The target was a DUF3781 domain-containing protein, with this sequence: MNNYKIEILDKICYTELVFARINKKLSLQLSKEKIIEMIDAIILETNEEQFQKEGKNIYITNKEKNIRLTINSYTNRIITADQLNKLKEKTTNKPTK

The starting binder was a nanobody, numbered sequentially along its chain: EVQLLESGGGLVQAGDSLRLSCAASGRTSSGRRDGWFRQAPGKEREFVAAIFTIIGMTYYADSVKGRFTISRDNAKNTVYLQMNSLKPEDTAIYYCAAGVPGPSDDGGEYYGIQYWGQGTQVTVSS

Modelled complex:
């Protein structure tokens, strides 16, 4: 769309607890600073066509990184990050050609 | 409170180079993220470049890759944007931005882009 990416980068914020949640959900052991830089990089790299506002949340889906970010649009807080393949069990997880 | 002061803008011809500087003063901390954004007349502000100090990575908008280089001098608390092979479409007000941990006492630190410079004009004539 227009400038969701810039607004999100300008206003995104983190609570102390979300860093542990992100590490757990993504099976990582990154420092707070590395998580922040990873999230910024995902937002920068993801086409705005993959930003979906639904209710109070903005979902940013990056298929290449296998990550979806969930951000509260009212508070601008990142809520969680999920692996896309864990959102799908085993129905159509086929390799590419 | 962080104050950002851009410098180095001006009028140049297509193909020329310019180096922008963004000096930060006031409270600073490790883990600061720095970036450059620009806004041409009648257009929305757009991302140009970012430098991530902890992982040591730089990122660029596709329109400037290979021509622009962001760097940082931590001793001077200054971020630079080296702009080579300038084109008329690079004409814009260039803003530096910095995300620093906020002085929040309410339950944690905030790591957004929280401070913007006043902007410096870059004009590229053909």
């Amino acid at each position: 769309m227009n400038n969701y990416k810039i607004e999100i980068l300008d206003k995104i914020c983190y609570t102390e607890l979300v860093f542990a949640r992100i590490n757990k959900k993504l099976s990582l052991q990154l420092s707070k600073e590395k998580i922040i830089e990873m999230i910024d990089a995902i937002i920068l790299e993801t086409n705005e066509e993959q930003f979906q506002k639904e209710g109070k949340n903005i979902y940013i889906t990056n298929k290449e990184k296998n990550i979806r970010l969930t951000i509260n649009s009212y508070t601008n807080r990142i809520i969680t990050a999920d692996q896309l393949n864990k959102l799908k069990e085993k129905t159509t997880n086929k390799p590419t050609k | 409170e962080v104050q950002l002061l851009e410098s180095g803008g001006g009028l140049v011809q297509a193909g020329d180079s310019l180096r922008l500087s963004c000096a930060a003063s006031g409270r600073t901390s490790s883990g600061r993220r720095d970036g450059w954004f620009r806004q041409a007349p009648g257009k929305e502000r757009e991302f140009v470049a970012a430098i991530f100090t902890i992982i040591g990575m730089t990122y660029y908008a596709d329109s400037v890759k290979g021509r622009f280089t962001i760097s940082r001098d931590n001793a001077k608390n200054t971020v630079y944007l080296q702009m080579n092979s300038l084109k008329p479409e690079d004409t814009a007000i260039y803003y530096c931005a910095a995300g620093v941990p906020g002085p929040s006492d309410d339950g944690g630190e905030y790591y957004g882009i929280q401070y913007w410079g006043q902007g410096t004009q870059v004009t590229v004539s053909s």

Nothing here was measured; every structure and outcome is a prediction.

The first variant, combining F52Y in the binder's CDR2 loop with Y111L in CDR3, seemed to diminish predicted affinity. F52 had rested against target E37, D40 and L44, while Y111 only grazed target I12. The variant could not be placed reliably on the target. A new hydroxyl near the nonpolar L44 may have been unwelcome, but either mutation could have been responsible. The starting design remained the template, the best design so far.

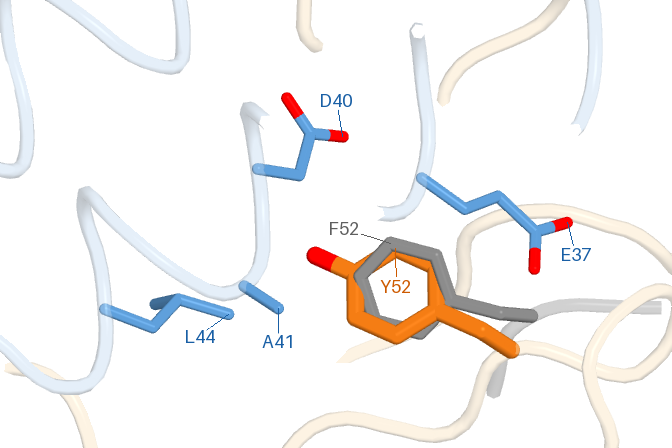
F52Y beside target E37, D40, A41 and L44, with the old side chain gray, the new one orange and target residues blue. The close-ups each come from a single predicted structure, whose polar contacts are dashed; some don't hold up in repeat predictions, and the text doesn't count them.

The mutant carrying F52K and G112S was classified as affinity-reducing in the prediction. Lysine put a charge where phenylalanine had touched target L44, and serine may have constrained the backbone at G112, which had hydrogen-bonded to the backbone of target I12. No dependable pose emerged to support either explanation.

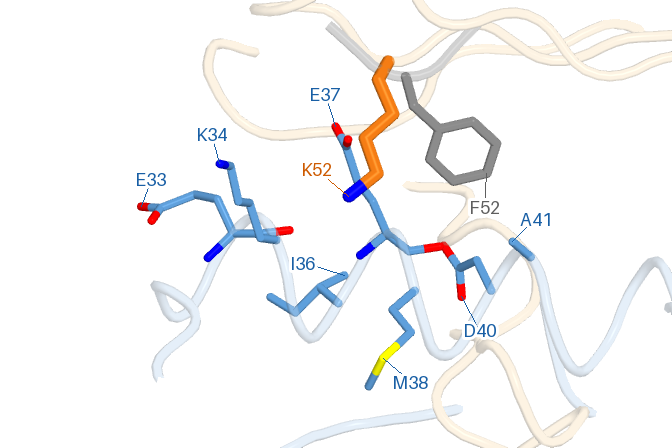
F52K, laid onto the template's pose, near target E37, D40 and A41.

For I55Y with G108S, the predicted outcome relative to the template was a loss. Binder I55 had lain against target K34 and E37, with a backbone hydrogen bond to E37, whereas G108 only brushed target E16. Tyrosine's bulk or the loss of glycine's flexibility might have interfered, but the new arrangement was uncertain.

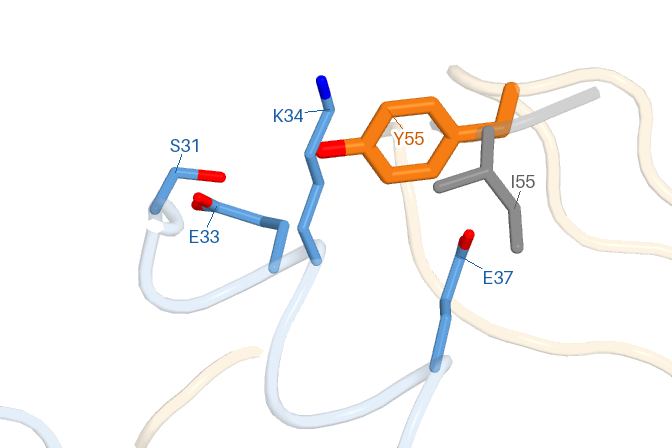
I55Y, laid onto the template's pose, near target E33, K34 and E37.

Following G107P and Y111F, the modelled complex was less stable. Binder G107 had no lasting contact, and Y111 scarcely reached target I12. With no trustworthy pose for the variant, contacts did not explain the result, although proline could have restricted the shape of CDR3.

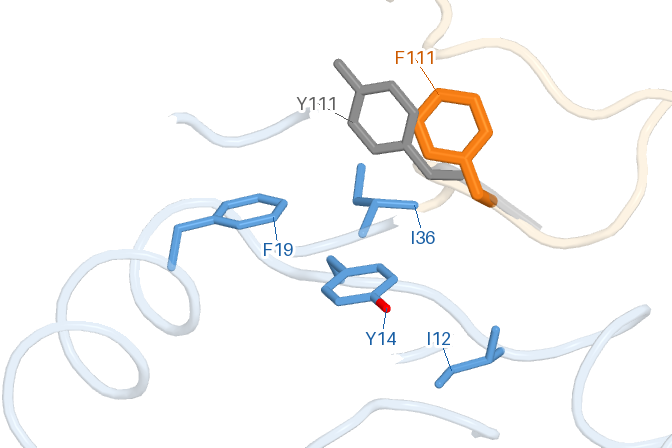
Y111F among target I12, Y14, F19 and I36.

R32K in CDR1, together with G99R in CDR3, appeared to enhance predicted affinity. Neither original residue had made a steady contact. Binder K32 now just reached target E37, while R99 formed a salt bridge with target D40 and a hydrogen bond to the backbone of target L9. Arginine is long and carries several hydrogen-bond donors, so it can engage a carboxylate and a backbone carbonyl at once. That made G99R the likelier contributor, though it was not tested alone.

The gain came even though binder R33 lost its packing against target D40 and binder G112 lost its backbone bond to target I12. Both mutations entered the template.

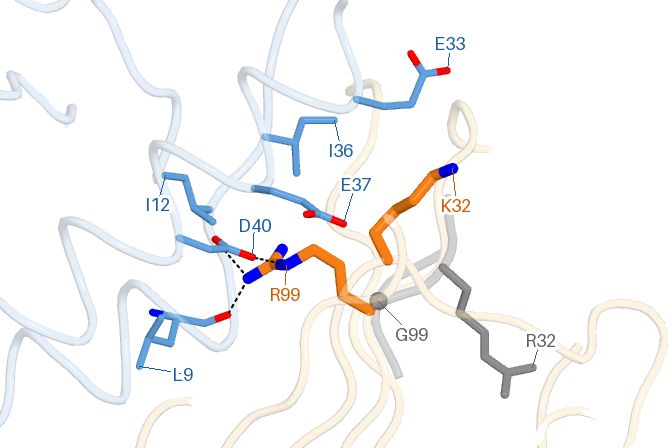
G99R and R32K with target L9, I12, E37 and D40.

The next mutant, R99D with Y111F, was predicted to be strongly affinity-reducing. No reliable pose was found, but aspartate could not donate R99's hydrogen bond to target L9 and would be expected to repel target D40. This seemed a more probable cause than removing the hydroxyl of Y111, which only skimmed target C13 and Y14.

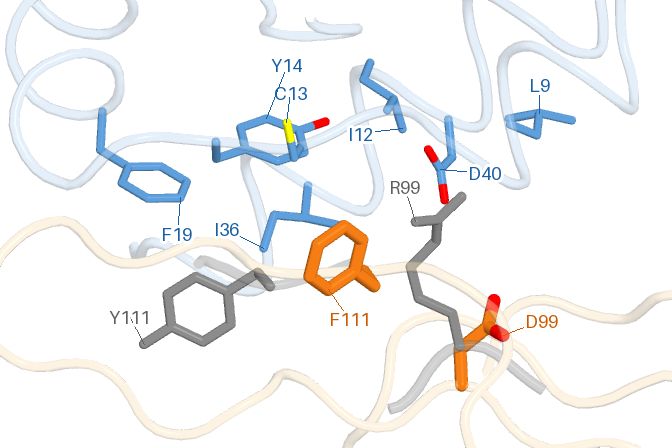
R99D and Y111F with target L9, C13, Y14 and D40.

Against the template, the computed binding outcome for T53S with Y111R was a wash. Binder T53 had bonded to target E37 through its backbone, and S53 also hydrogen-bonded to that residue. R111 settled against target C13, which tyrosine had only grazed, but binder W116 lost its hydrogen bond to target D10. These changes may have offset each other, and neither mutation was kept.

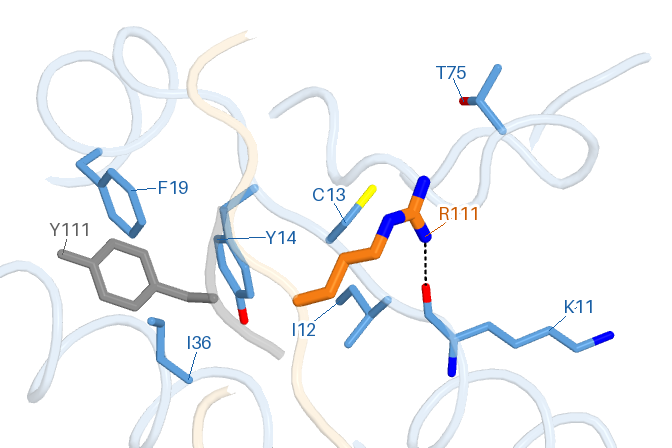
Y111R near target I12, C13 and Y14.

After F52Y and R99Y, the complex was predicted to be far less stable, and its geometry was unresolved. Tyrosine at 99 lacked the charge for the salt bridge with target D40. Tyrosine at 52 again added a polar group to a ring that had touched target E37, D40, A41 and L44. Both of the binder's loops involved may therefore have suffered.

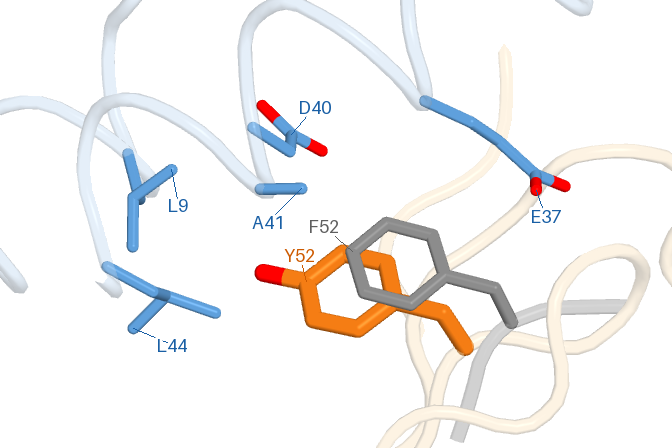
F52Y beside target E37, D40, A41 and L44.

I55R with R99K seemed to lower predicted affinity, and gave no convincing pose. Lysine preserved the charge at 99, but its single amino group may have been unable to span target D40 and the L9 backbone as arginine had. Meanwhile, R55 replaced an isoleucine lying against target K34 and E37, and might have been repelled by K34. The two effects could not be separated.

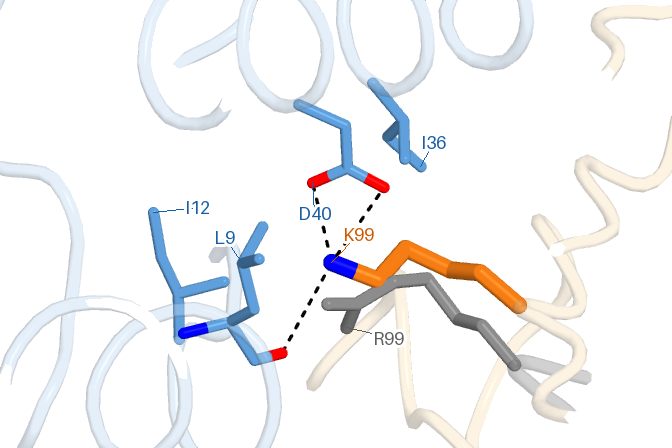
R99K among target L9, I12, I36 and D40.

The mutant with T53R and E109I was classified by the prediction as affinity-enhancing. Binder E109 had formed a salt bridge with target R77, whereas I109 lay against target C13 and T15. Exposed salt bridges often contribute little because water competes for both partners, so nonpolar packing may have been the better trade.

R53 only brushed target E37, without the backbone bond that T53 had made, and binder W116 lost its bond to target D10. The contacts thus pointed toward I109 without isolating its effect. Both mutations were carried forward.

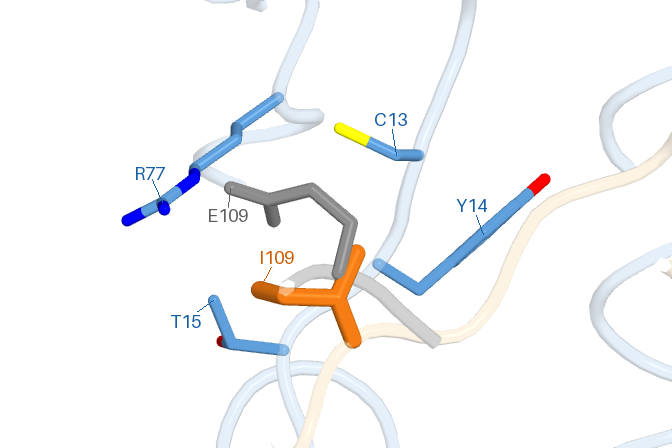
E109I with target C13, Y14, T15 and R77.

For I54F with I109T, the predicted result against this new template was a loss. Binder F54 kept isoleucine's contacts with target K34 and E37 and added E33. T109 still touched target C13 and hydrogen-bonded to R77, but no longer lay against T15. Elsewhere, binder R33 lost its salt bridge with target D40, and binder Y110 lost its hydrogen bond and packing with target E16. The local additions apparently failed to make up for these wider losses.

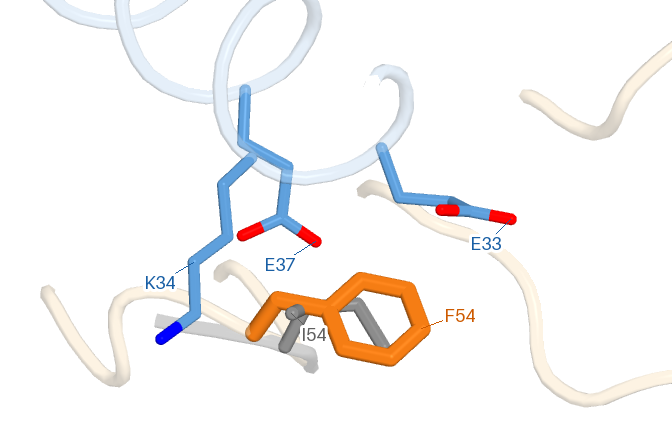
I54F beside target E33, K34 and E37.

Following F52H and I54S, the modelled complex was much less stable, and the binder could not be positioned with confidence. Histidine brought a polar ring to the site that had covered target A41 and L44, while serine removed most of the side chain that had rested on target K34 and E37. Together they probably took too much nonpolar surface from CDR2.

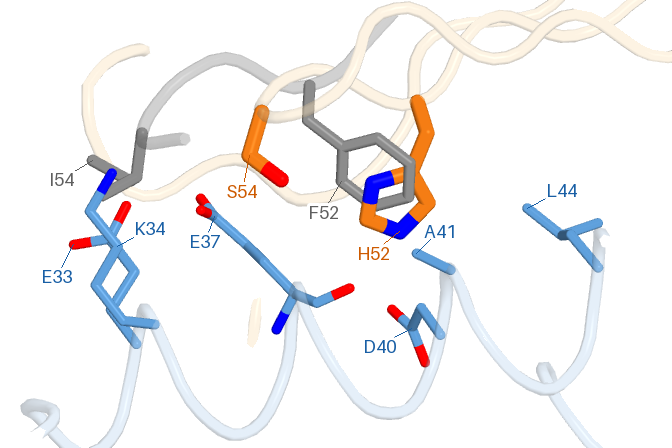
F52H and I54S with target K34, E37, A41 and L44.

Y110F with G112N appeared to diminish computed affinity. Binder F110 retained the backbone bond to target Y14 and the packing against target E16, F19 and K32, and also leaned on Y14. Without the hydroxyl, however, it lost the hydrogen bonds to E16 and K32. N112 made only glancing contacts with target D10 and I36, much as glycine had with D10 and I12. The missing bonds or a less flexible loop could have explained the decline.

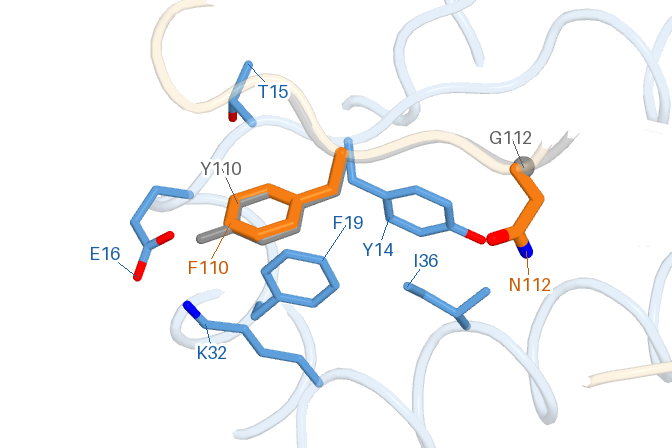
Y110F and G112N with target Y14, E16, F19, K32 and I36.

The mutant combining F52L and I55S was predicted to be affinity-enhancing. Binder L52 kept phenylalanine's contacts with target E37, A41 and L44 but no longer pressed on D40. Unlike the tyrosine, lysine and histidine tried there, leucine was wholly nonpolar. S55 kept the backbone bond to target E37 and exchanged isoleucine's packing for a further hydrogen bond to it.

Elsewhere, binder A50 gained contact with target L44, and binder R33 came to lie against target L9 and bond to its backbone, although binder I54 lost contact with target K34. The smaller side chains may have let the surfaces settle together more closely. Both joined the template.

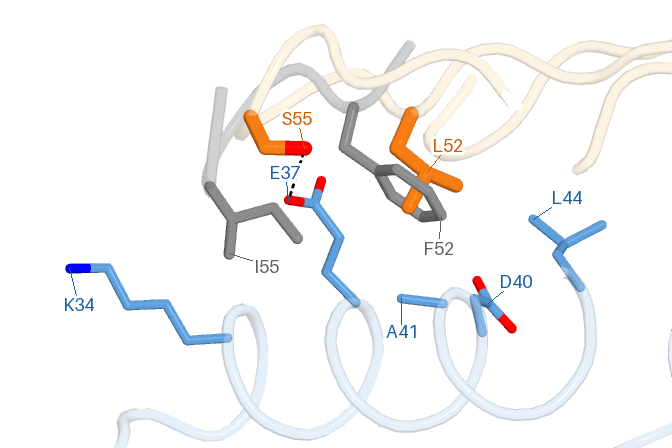
F52L and I55S with target E37, D40, A41 and L44.

Compared with that template, R33H with L52N gave a large predicted loss. Binder R33 had touched target L9 and D40, hydrogen-bonding to the backbone of the first and forming a salt bridge with the second. Histidine, shorter and mostly neutral, was unlikely to do both. Asparagine put a polar amide where leucine had met target A41 and L44. These remained inferences, since no credible pose emerged.

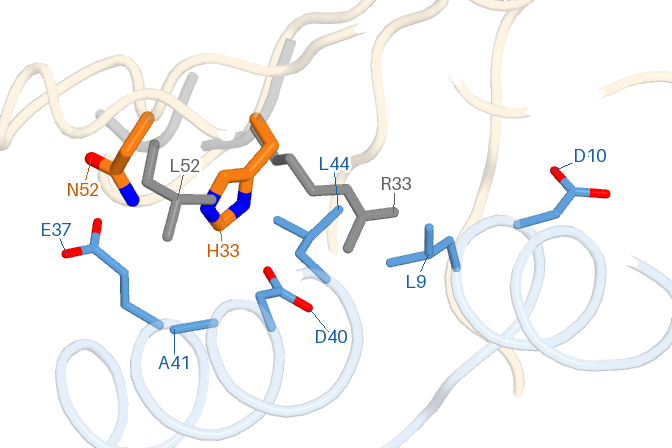
R33H and L52N, laid onto the template's pose, near target L9, D40, A41 and L44.

After R33Y and Y110H, the complex was computed to be far less stable. Binder Y33 still rested on target L9 and D40 but made neither the hydrogen bond nor the salt bridge. H110 merely grazed target C13, giving up tyrosine's backbone bond to target Y14 and its packing against Y14 and F19. Binder G108 also lost its backbone bond to target E16, and binder L52 parted from target L44, suggesting a loosening across the interface.

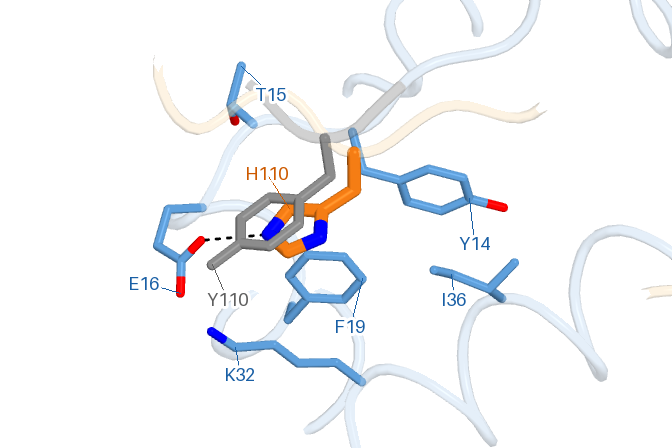
Y110H near target Y14, E16 and F19.

The best design overall was the template that carried R32K, F52L, T53R, I55S, G99R and E109I. It was predicted to bind far better than the starting nanobody, and its interface was modelled with confidence.

Its sequence was: EVQLLESGGGLVQAGDSLRLSCAASGRTSSGKRDGWFRQAPGKEREFVAAILRISGMTYYADSVKGRFTISRDNAKNTVYLQMNSLKPEDTAIYYCAARVPGPSDDGGIYYGIQYWGQGTQVTVSS

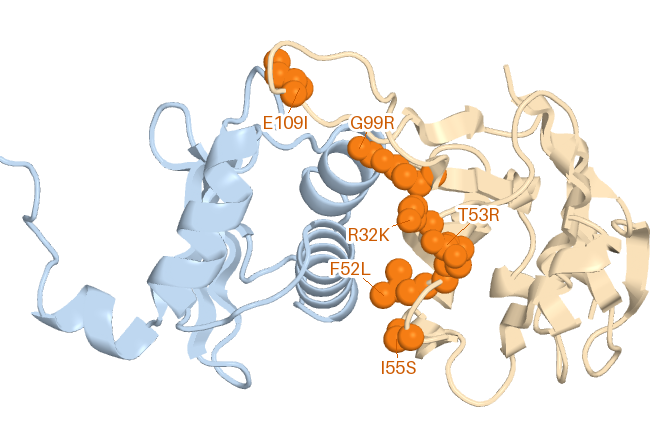
The final complex, with the target pale blue, the binder pale orange and side chains that differ from the start as orange spheres.

Taken together, the predictions favored arginine at binder positions 33 and 99. In the final model, R33 paired with target D40 and bonded to the L9 backbone, while R99 bonded to the backbones of target L9, D10 and I12. Every variant that replaced either arginine fared worse, even with lysine at 99, though each also carried a second mutation.

In CDR2, they favored a compact nonpolar side chain such as leucine at 52, which joined binder F47, A50 and Y59 around target L44. Isoleucine at 54 and a small hydrogen-bond donor such as serine at 55 suited the surface around target E37, to which both backbones bonded.

In CDR3, they favored nonpolar isoleucine at 109 against target C13 and tyrosine at 110 against target Y14 and F19. The backbones of binder G108 and Y110 paired with those of target E16 and Y14, respectively. The binder's framework added F37 and R45 against target I6, and W116 bonded to target D10.

The predictions argued against polar or charged residues at binder position 52, against giving up the arginines at 33 and 99 or the tyrosine at 110 and, more tentatively, against replacing the glycines at 107, 108 and 112.